Client: What is the target, and where does the binder sit?

Consultant: It is a phage tail assembly chaperone protein, possibly just one domain of it. The binder, a nanobody, sits against a largely helical face and a neighbouring strand near the target's N-terminus.

Client: The target sequence is MPIAYTWQFDSLDVFPTYQTVTDAVESMHWRLTADDGLGHQAQAYGEQKTGPIDVNDFIPYDDLTLADVQGWCETQMGPDLDAVKAVLVGQINEQISPTVVSLPPPW

The starting nanobody is QVQLVESGGALVQPGGSLRLSCAASGFTLSSTYMRWYRQAPGKEREWVAGMARSGYMTSYEDSVKGRFTISRDDARNTVYLQMNSLKPEDTAVYYCNVFDEYDYWGQGTQVTVSS

The predicted pose of the binder on its target:
Amino acid sequence: MPIAYTWQFDSLDVFPTYQTVTDAVESMHWRLTADDGLGHQAQAYGEQKTGPIDVNDFIPYDDLTLADVQGWCETQMGPDLDAVKAVLVGQINEQISPTVVSLPPPW
Amino acid sequence: QVQLVESGGALVQPGGSLRLSCAASGFTLSSTYMRWYRQAPGKEREWVAGMARSGYMTSYEDSVKGRFTISRDDARNTVYLQMNSLKPEDTAVYYCNVFDEYDYWGQGTQVTVSS
Repeated sequence: MPIAYTWQFDSLDVFPTYQTVTDAVESMHWRLTADDGLGHQAQAYGEQKTGPIDVNDFIPYDDLTLADVQGWCETQMGPDLDAVKAVLVGQINEQISPTVVSLPPPW
Repeated sequence: QVQLVESGGALVQPGGSLRLSCAASGFTLSSTYMRWYRQAPGKEREWVAGMARSGYMTSYEDSVKGRFTISRDDARNTVYLQMNSLKPEDTAVYYCNVFDEYDYWGQGTQVTVSS
């Protein structure tokens, strides 16, 4: 079954003033949820910096969308995104086929 | 049904240029995170470049930065990889990847850089 991934952002850290703009996002507090569609989920979270801020290609804070922030986060993570997904897949696989299980006492 | 088809791979001399294309059907590329990967013989697949799902933010693996450019043409629903100043170490099968909620992969196109 293919794994579906969905993003959430708990908060965005901003520079209140950055050159000529206000509330420029400096880092993103992300969560990524993996779901196999069969009742198994895993979640990771972290912080990702936005990288260089281009004040000439700036989206005002109140105009930001989830797609904008997802795009920044995914792009700045680069290969780290694959590493996060690999961890999440491993956690789902452990739920499906645990290496250790708990059994009730036989008495 | 989502389909990705890469094209443009060829044999080229060191210092040459190639443009790879990845044509998508069954979805709209401009709403997805678009990436290029490559896999050299005997090595693991490695990330090369990415383009943000919104806007035109891009990122590149260090060894290709300044030589490769990822771009998209929304009207043609196609993502490109322009490869300049090619080196023998760029020889690989190049794969298109598209990420929305799921990862989708193309079949790959062979690039060979040899004198």

What are your answers based on?

Consultant: Every structure and every effect on binding is computed, not measured. Residues are numbered sequentially along each chain, without an antibody numbering scheme.

Client: The first step swaps the binder's Arg35 to Val and Thr58 to Tyr. Gain, loss or wash?

Consultant: A predicted loss. Arg35, in CDR1, forms a salt bridge with the target's Asp82, while valine makes no lasting contact. Position 58, in CDR2, only grazes the target's Thr75 either way. The missing bridge is a plausible cause, but the swaps come together.

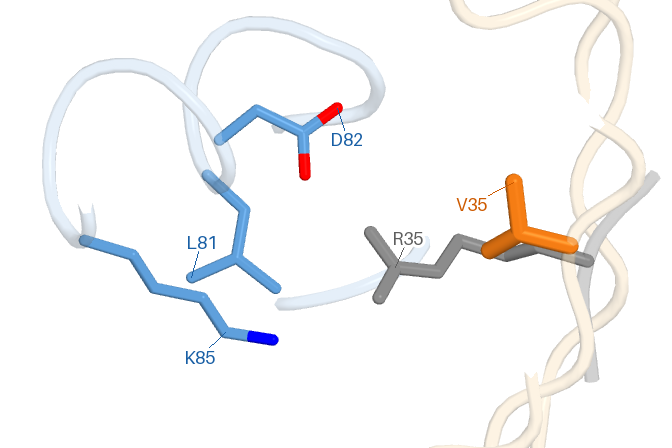
Arg35 to Val near the target's Leu81, Asp82 and Lys85, with the old side chain gray, the new one orange and target residues blue. These views use one predicted model apiece and draw its polar contacts as dashes; the text goes by what most predictions agree on, which may be fewer bonds.

Client: After Arg35 to Leu alone, does predicted binding go down?

Consultant: Yes, sharply, and no reliable pose emerges. Leucine cannot pair with the target's Asp82, which suggests that arginine's charge is useful despite the target's positive Lys85 nearby.

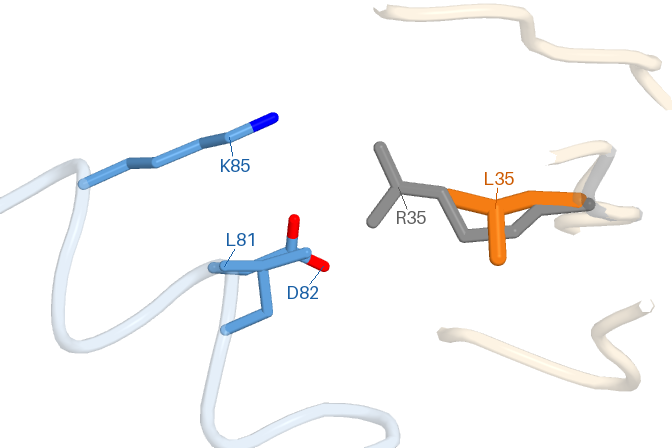
Arg35 to Leu laid onto the earlier pose, with the target's Leu81, Asp82 and Lys85.

Client: Assume Ser54 to Met and Glu101 to Pro. Is binding predicted to drop?

Consultant: Yes, steeply. Ser54, in CDR2, touches the target's Ala67 and hydrogen-bonds to Asp68; methionine keeps neither contact. In CDR3, proline retains the backbone hydrogen bond to the target's Tyr5 but loses contact with Thr6. Either swap could be responsible.

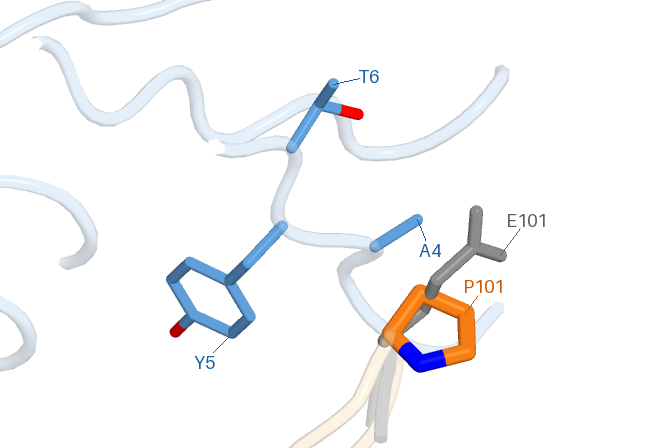
Glu101 to Pro beside the target's Ala4, Tyr5 and Thr6.

Client: What is the net effect of Phe99 to Leu?

Consultant: A large predicted loss, without a dependable pose. This CDR3 ring nestles against the target's Tyr5, Glu74, Leu81 and Lys85, spanning strand and helix. Leucine is also hydrophobic, but probably too small to do that.

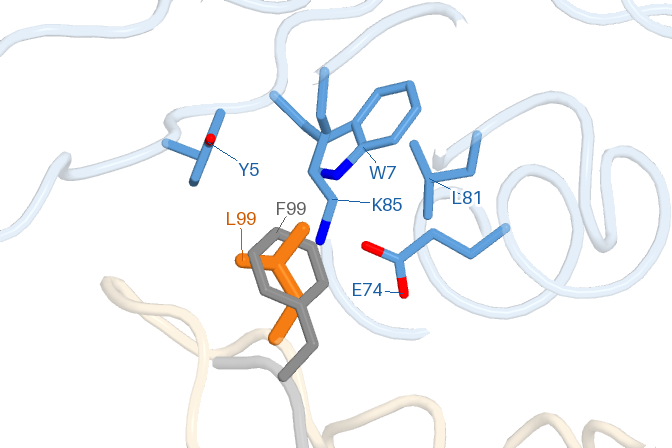
Phe99 to Leu among the target's Tyr5, Trp7, Glu74, Leu81 and Lys85.

Client: A colleague thinks Ser59 to Thr binds more poorly than the best design so far. Do you agree?

Consultant: The prediction agrees. Both residues, in CDR2, touch the target's Thr75 and hydrogen-bond to its backbone. However, the binder's Ser54 loses its hold on the target's Ala67 and Asp68, so the extra methyl may nudge the loop.

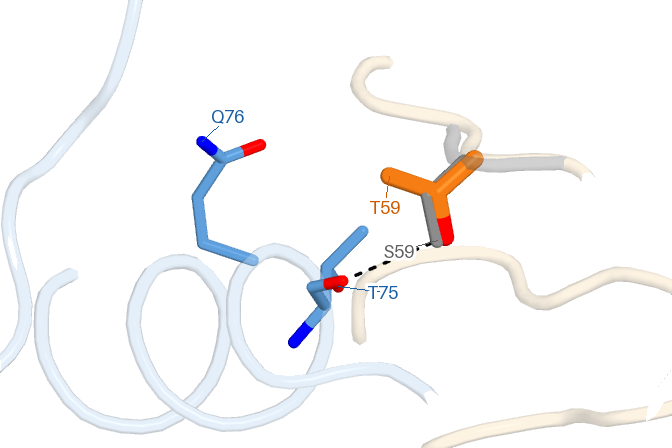
Ser59 to Thr beside the target's Thr75 and Gln76.

Client: A quick check on Met57 to Val: gain, loss or wash?

Consultant: A heavy predicted loss, with no trustworthy pose. Met57, in CDR2, lies across the target's Trp72, Thr75 and Gln76. Short, branched valine probably lacks the reach and flexibility to cover them.

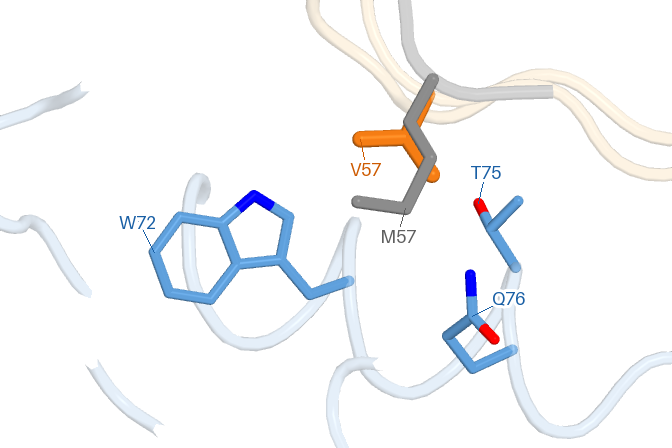
Met57 to Val laid onto the earlier pose, with the target's Trp72, Thr75 and Gln76.

Client: With Tyr33 to Trp and Arg35 to Gly, does binding go down?

Consultant: Yes, far down in the prediction, and the pose is uncertain. Tyr33, in CDR1, rests against the target's Glu74, Thr75 and Leu81 and hydrogen-bonds to Glu74's backbone. Tryptophan may crowd that spot, while glycine cannot bridge to Asp82. Their effects cannot be separated.

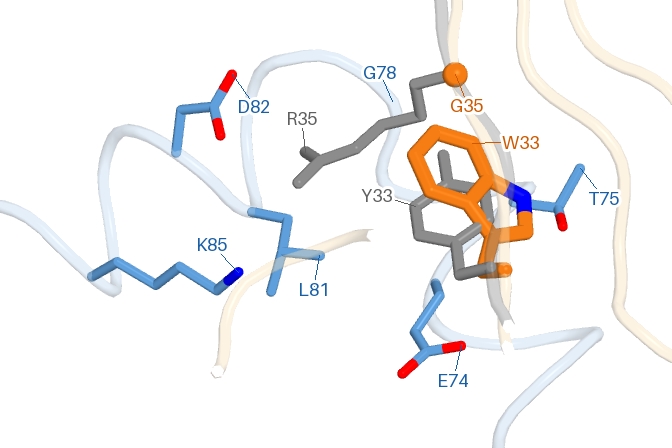
Tyr33 to Trp and Arg35 to Gly laid onto the earlier pose, with the target's Glu74, Thr75, Gly78, Leu81, Asp82 and Lys85.

Client: Suppose Ser54 to Ile. Is a drop predicted?

Consultant: No, it stays about level. Isoleucine keeps contact with the target's Ala67 but gives up the hydrogen bond to Asp68, so that bond seems dispensable. The starting design remains the best so far.

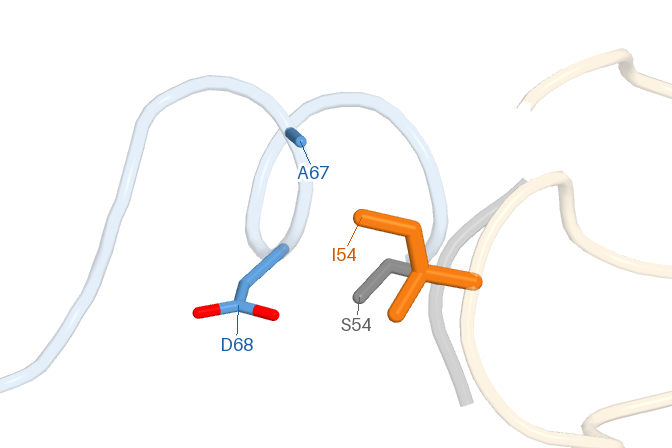
Ser54 to Ile beside the target's Ala67 and Asp68.

Client: What is the net effect of Ser54 to Ala?

Consultant: A predicted gain, so Ala54 carries forward in the best design so far. Like isoleucine, alanine touches the target's Ala67 without bonding to Asp68. No new contact explains the gain; a small nonpolar group may simply sit more easily against this helix.

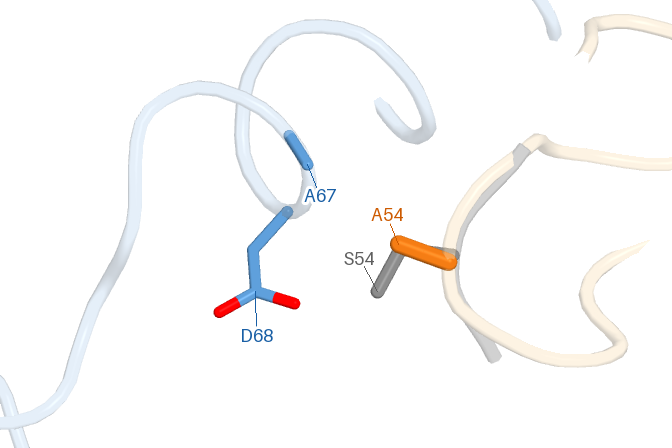
Ser54 to Ala beside the target's Ala67 and Asp68.

Client: My colleague expects Asp103 to His to weaken binding. Is that so?

Consultant: Yes, greatly, according to the prediction, which gives no convincing pose. Asp103, in CDR3, forms a salt bridge with the target's Lys85. Histidine lacks the negative charge, the likely reason.

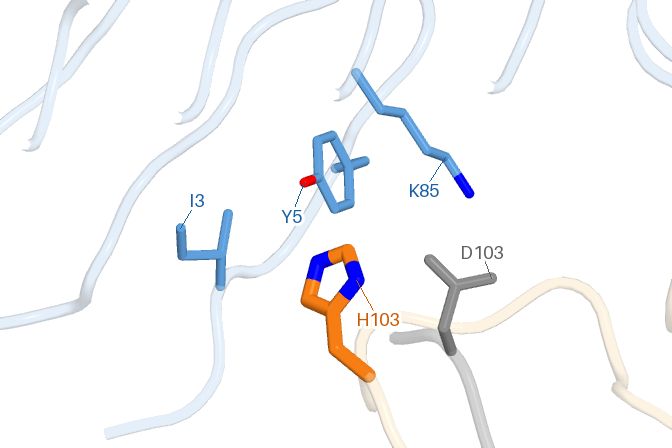
Asp103 to His laid onto the earlier pose, with the target's Ile3, Tyr5 and Lys85.

Client: Ala54 to Ser with Tyr102 to Glu: gain, loss or wash?

Consultant: A large predicted loss, with no settled pose. Tyr102, in CDR3, covers the target's Pro2, Ile3 and Ala4, a nonpolar patch that should suit glutamate poorly. Ser54 merely restores the starting residue, which supported a pose, so suspicion falls mainly on Glu102.

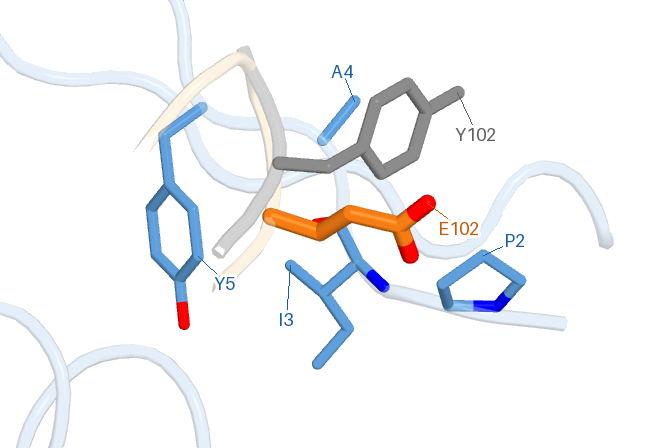
Tyr102 to Glu laid onto the earlier pose, with the target's Pro2, Ile3, Ala4 and Tyr5.

Client: Does binding go down with Phe99 to Leu, now that Ala54 is present?

Consultant: Yes, predicted binding falls a long way. Leucine still touches the target's Tyr5 and Glu74 but no longer reaches Leu81 or Lys85. That supports the idea that this spot needs the ring's breadth.

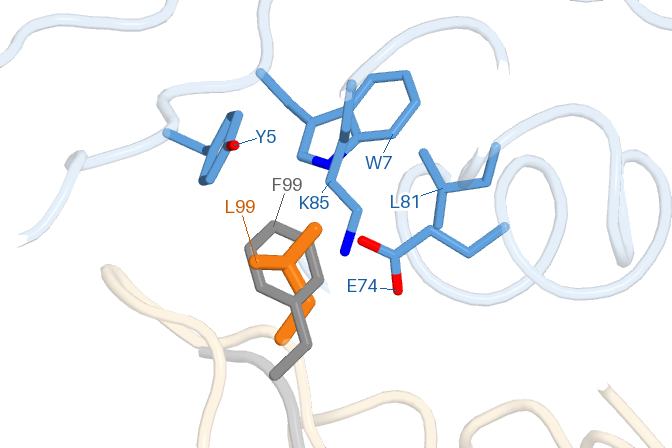
Phe99 to Leu with the target's Tyr5, Trp7, Glu74, Leu81 and Lys85.

Client: Assume Tyr33 to Ala and Asp100 to Asn. Is binding predicted to drop?

Consultant: No, it holds roughly level, and neither swap is kept. Ala33 trades tyrosine's contacts for the target's Gly71, and CDR3 position 100 loses its faint touch on the target's Tyr5. The binder's Arg35 and Arg53 lose their salt bridges, but its Ala52 and Ala54 gain contacts with the target's Trp72, which may compensate.

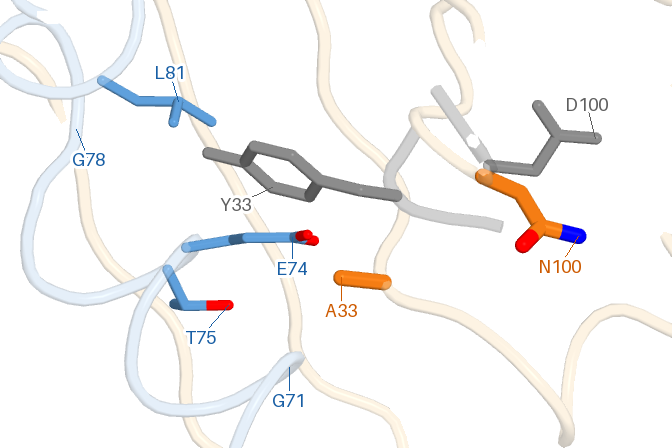
Tyr33 to Ala and Asp100 to Asn, with the target's Gly71, Glu74, Thr75, Gly78 and Leu81.

Client: What does Thr58 to Asp do on balance?

Consultant: It brings a large predicted loss. Either residue only brushes the target's Thr75, yet the pose shifts, and the binder's Tyr33 loses Thr75, Leu81 and its hydrogen bond to Glu74. Added negative charge may be unwelcome near this acidic face, though direct contacts don't explain it.

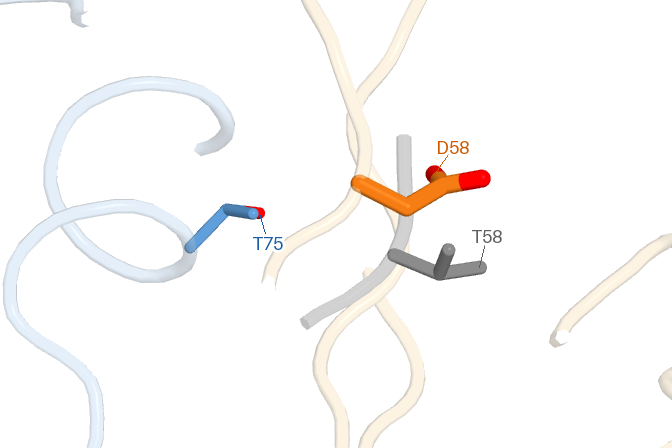
Thr58 to Asp beside the target's Thr75.

Client: Is my colleague right that Tyr33 to Gln with Ala52 to Asn binds more poorly?

Consultant: Yes, as predicted. Gln33 touches the target's Glu74 and hydrogen-bonds to Thr75 but misses Leu81. Asn52, in CDR2, keeps alanine's contacts with the target's Gly71 and Thr75. The binder's Arg35 gains hydrogen bonds while its Arg53 loses the target's Gln70 and Glu74. Neither swap can be singled out.

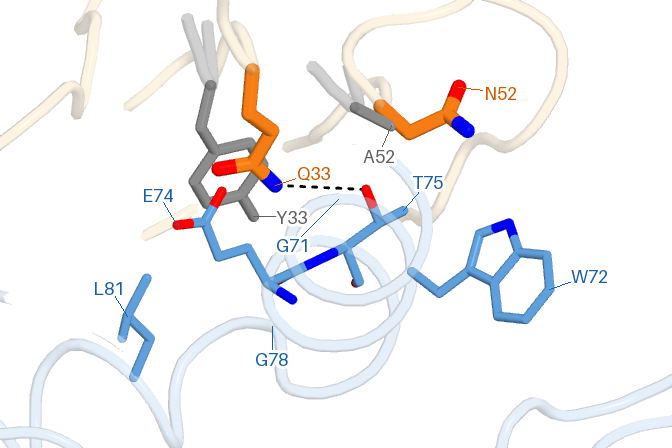
Tyr33 to Gln and Ala52 to Asn, with the target's Gly71, Trp72, Glu74, Thr75, Gly78 and Leu81.

Client: Tyr33 to Ile alone: gain, loss or wash?

Consultant: A large predicted loss. Isoleucine gives up tyrosine's contacts and touches only the target's Gly71, as alanine does, but without the binder gaining contacts on the target's Trp72. Perhaps it is too short to replace the ring yet too bulky to let CDR2 settle closer.

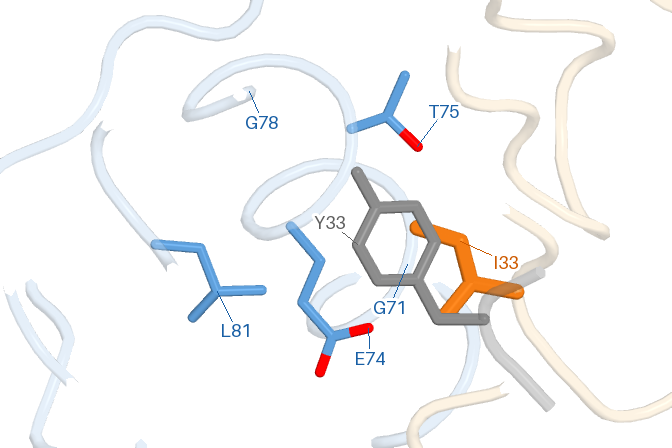
Tyr33 to Ile with the target's Gly71, Glu74, Thr75, Gly78 and Leu81.

Client: After Tyr33 to Gly and Arg53 to Tyr, does binding go down?

Consultant: No, it is predicted to rise, making this the best design so far. Neither new residue makes a lasting contact, so Tyr33's contacts go, along with those of CDR2's Arg53 to the target's Gln70 and Glu74. Instead, the binder's Thr32 meets the target's Ala67 and Gln70, and its Ala52 meets Trp72. Removing bulk may let the loops settle against the helix, but the credit belongs to the pair.

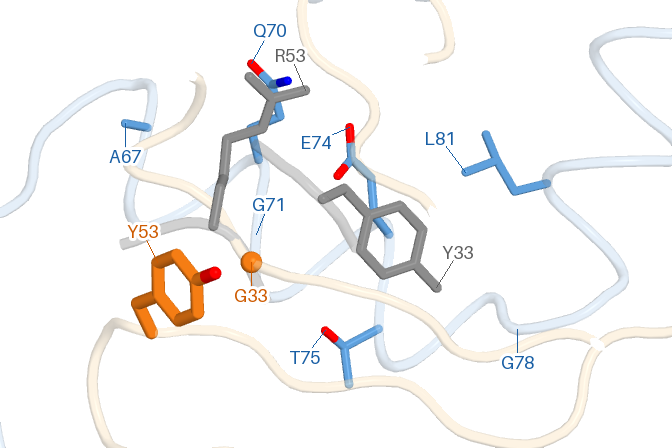
Tyr33 to Gly and Arg53 to Tyr, with the target's Ala67, Gln70, Gly71, Glu74, Thr75, Gly78 and Leu81.

Client: Which design is best overall?

Consultant: The one carrying Tyr33 to Gly, Arg53 to Tyr and Ser54 to Ala. It is predicted to bind far better than the start, with a confidently modelled interface.

Its sequence is QVQLVESGGALVQPGGSLRLSCAASGFTLSSTGMRWYRQAPGKEREWVAGMAYAGYMTSYEDSVKGRFTISRDDARNTVYLQMNSLKPEDTAVYYCNVFDEYDYWGQGTQVTVSS

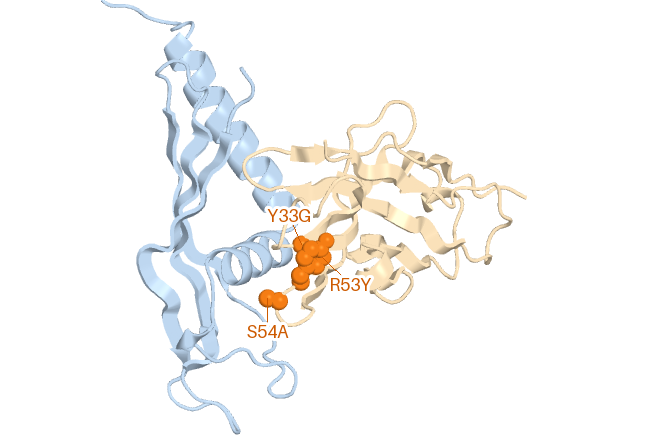
The whole final complex, with the target pale blue, the binder pale orange and side chains that differ from the start as orange spheres.

Client: So what does this target want from a binder?

Consultant: The predictions favor aromatic rings in CDR3: Phe99 between the target's strand and helix, and Tyr102 over its nonpolar N-terminal patch. They favor complementary charges, with the binder's Arg35 facing the target's Asp82 and its Asp103 facing Lys85. In CDR2, they favor long, flexible Met57 across the target's Trp72, Thr75 and Gln76, unbranched Ser59 at Thr75, and small Ala54 against the helix. Glycine at 33 is favored together with tyrosine at 53.

The unchanged Tyr37 and Trp47 of the framework also contribute contacts, on the target's Asp82 and on Gly78 and Pro79 respectively, while the binder's Glu101 pairs with the backbone of the target's Tyr5.

The predictions argue against leucine at 35 or 99, valine at 57, threonine at 59, isoleucine at 33, histidine at 103, and acidic residues at 58 or 102. Overall, they favor keeping the aromatic and charged anchors while letting CDR1 and CDR2 fit closely, even at the cost of some polar contacts.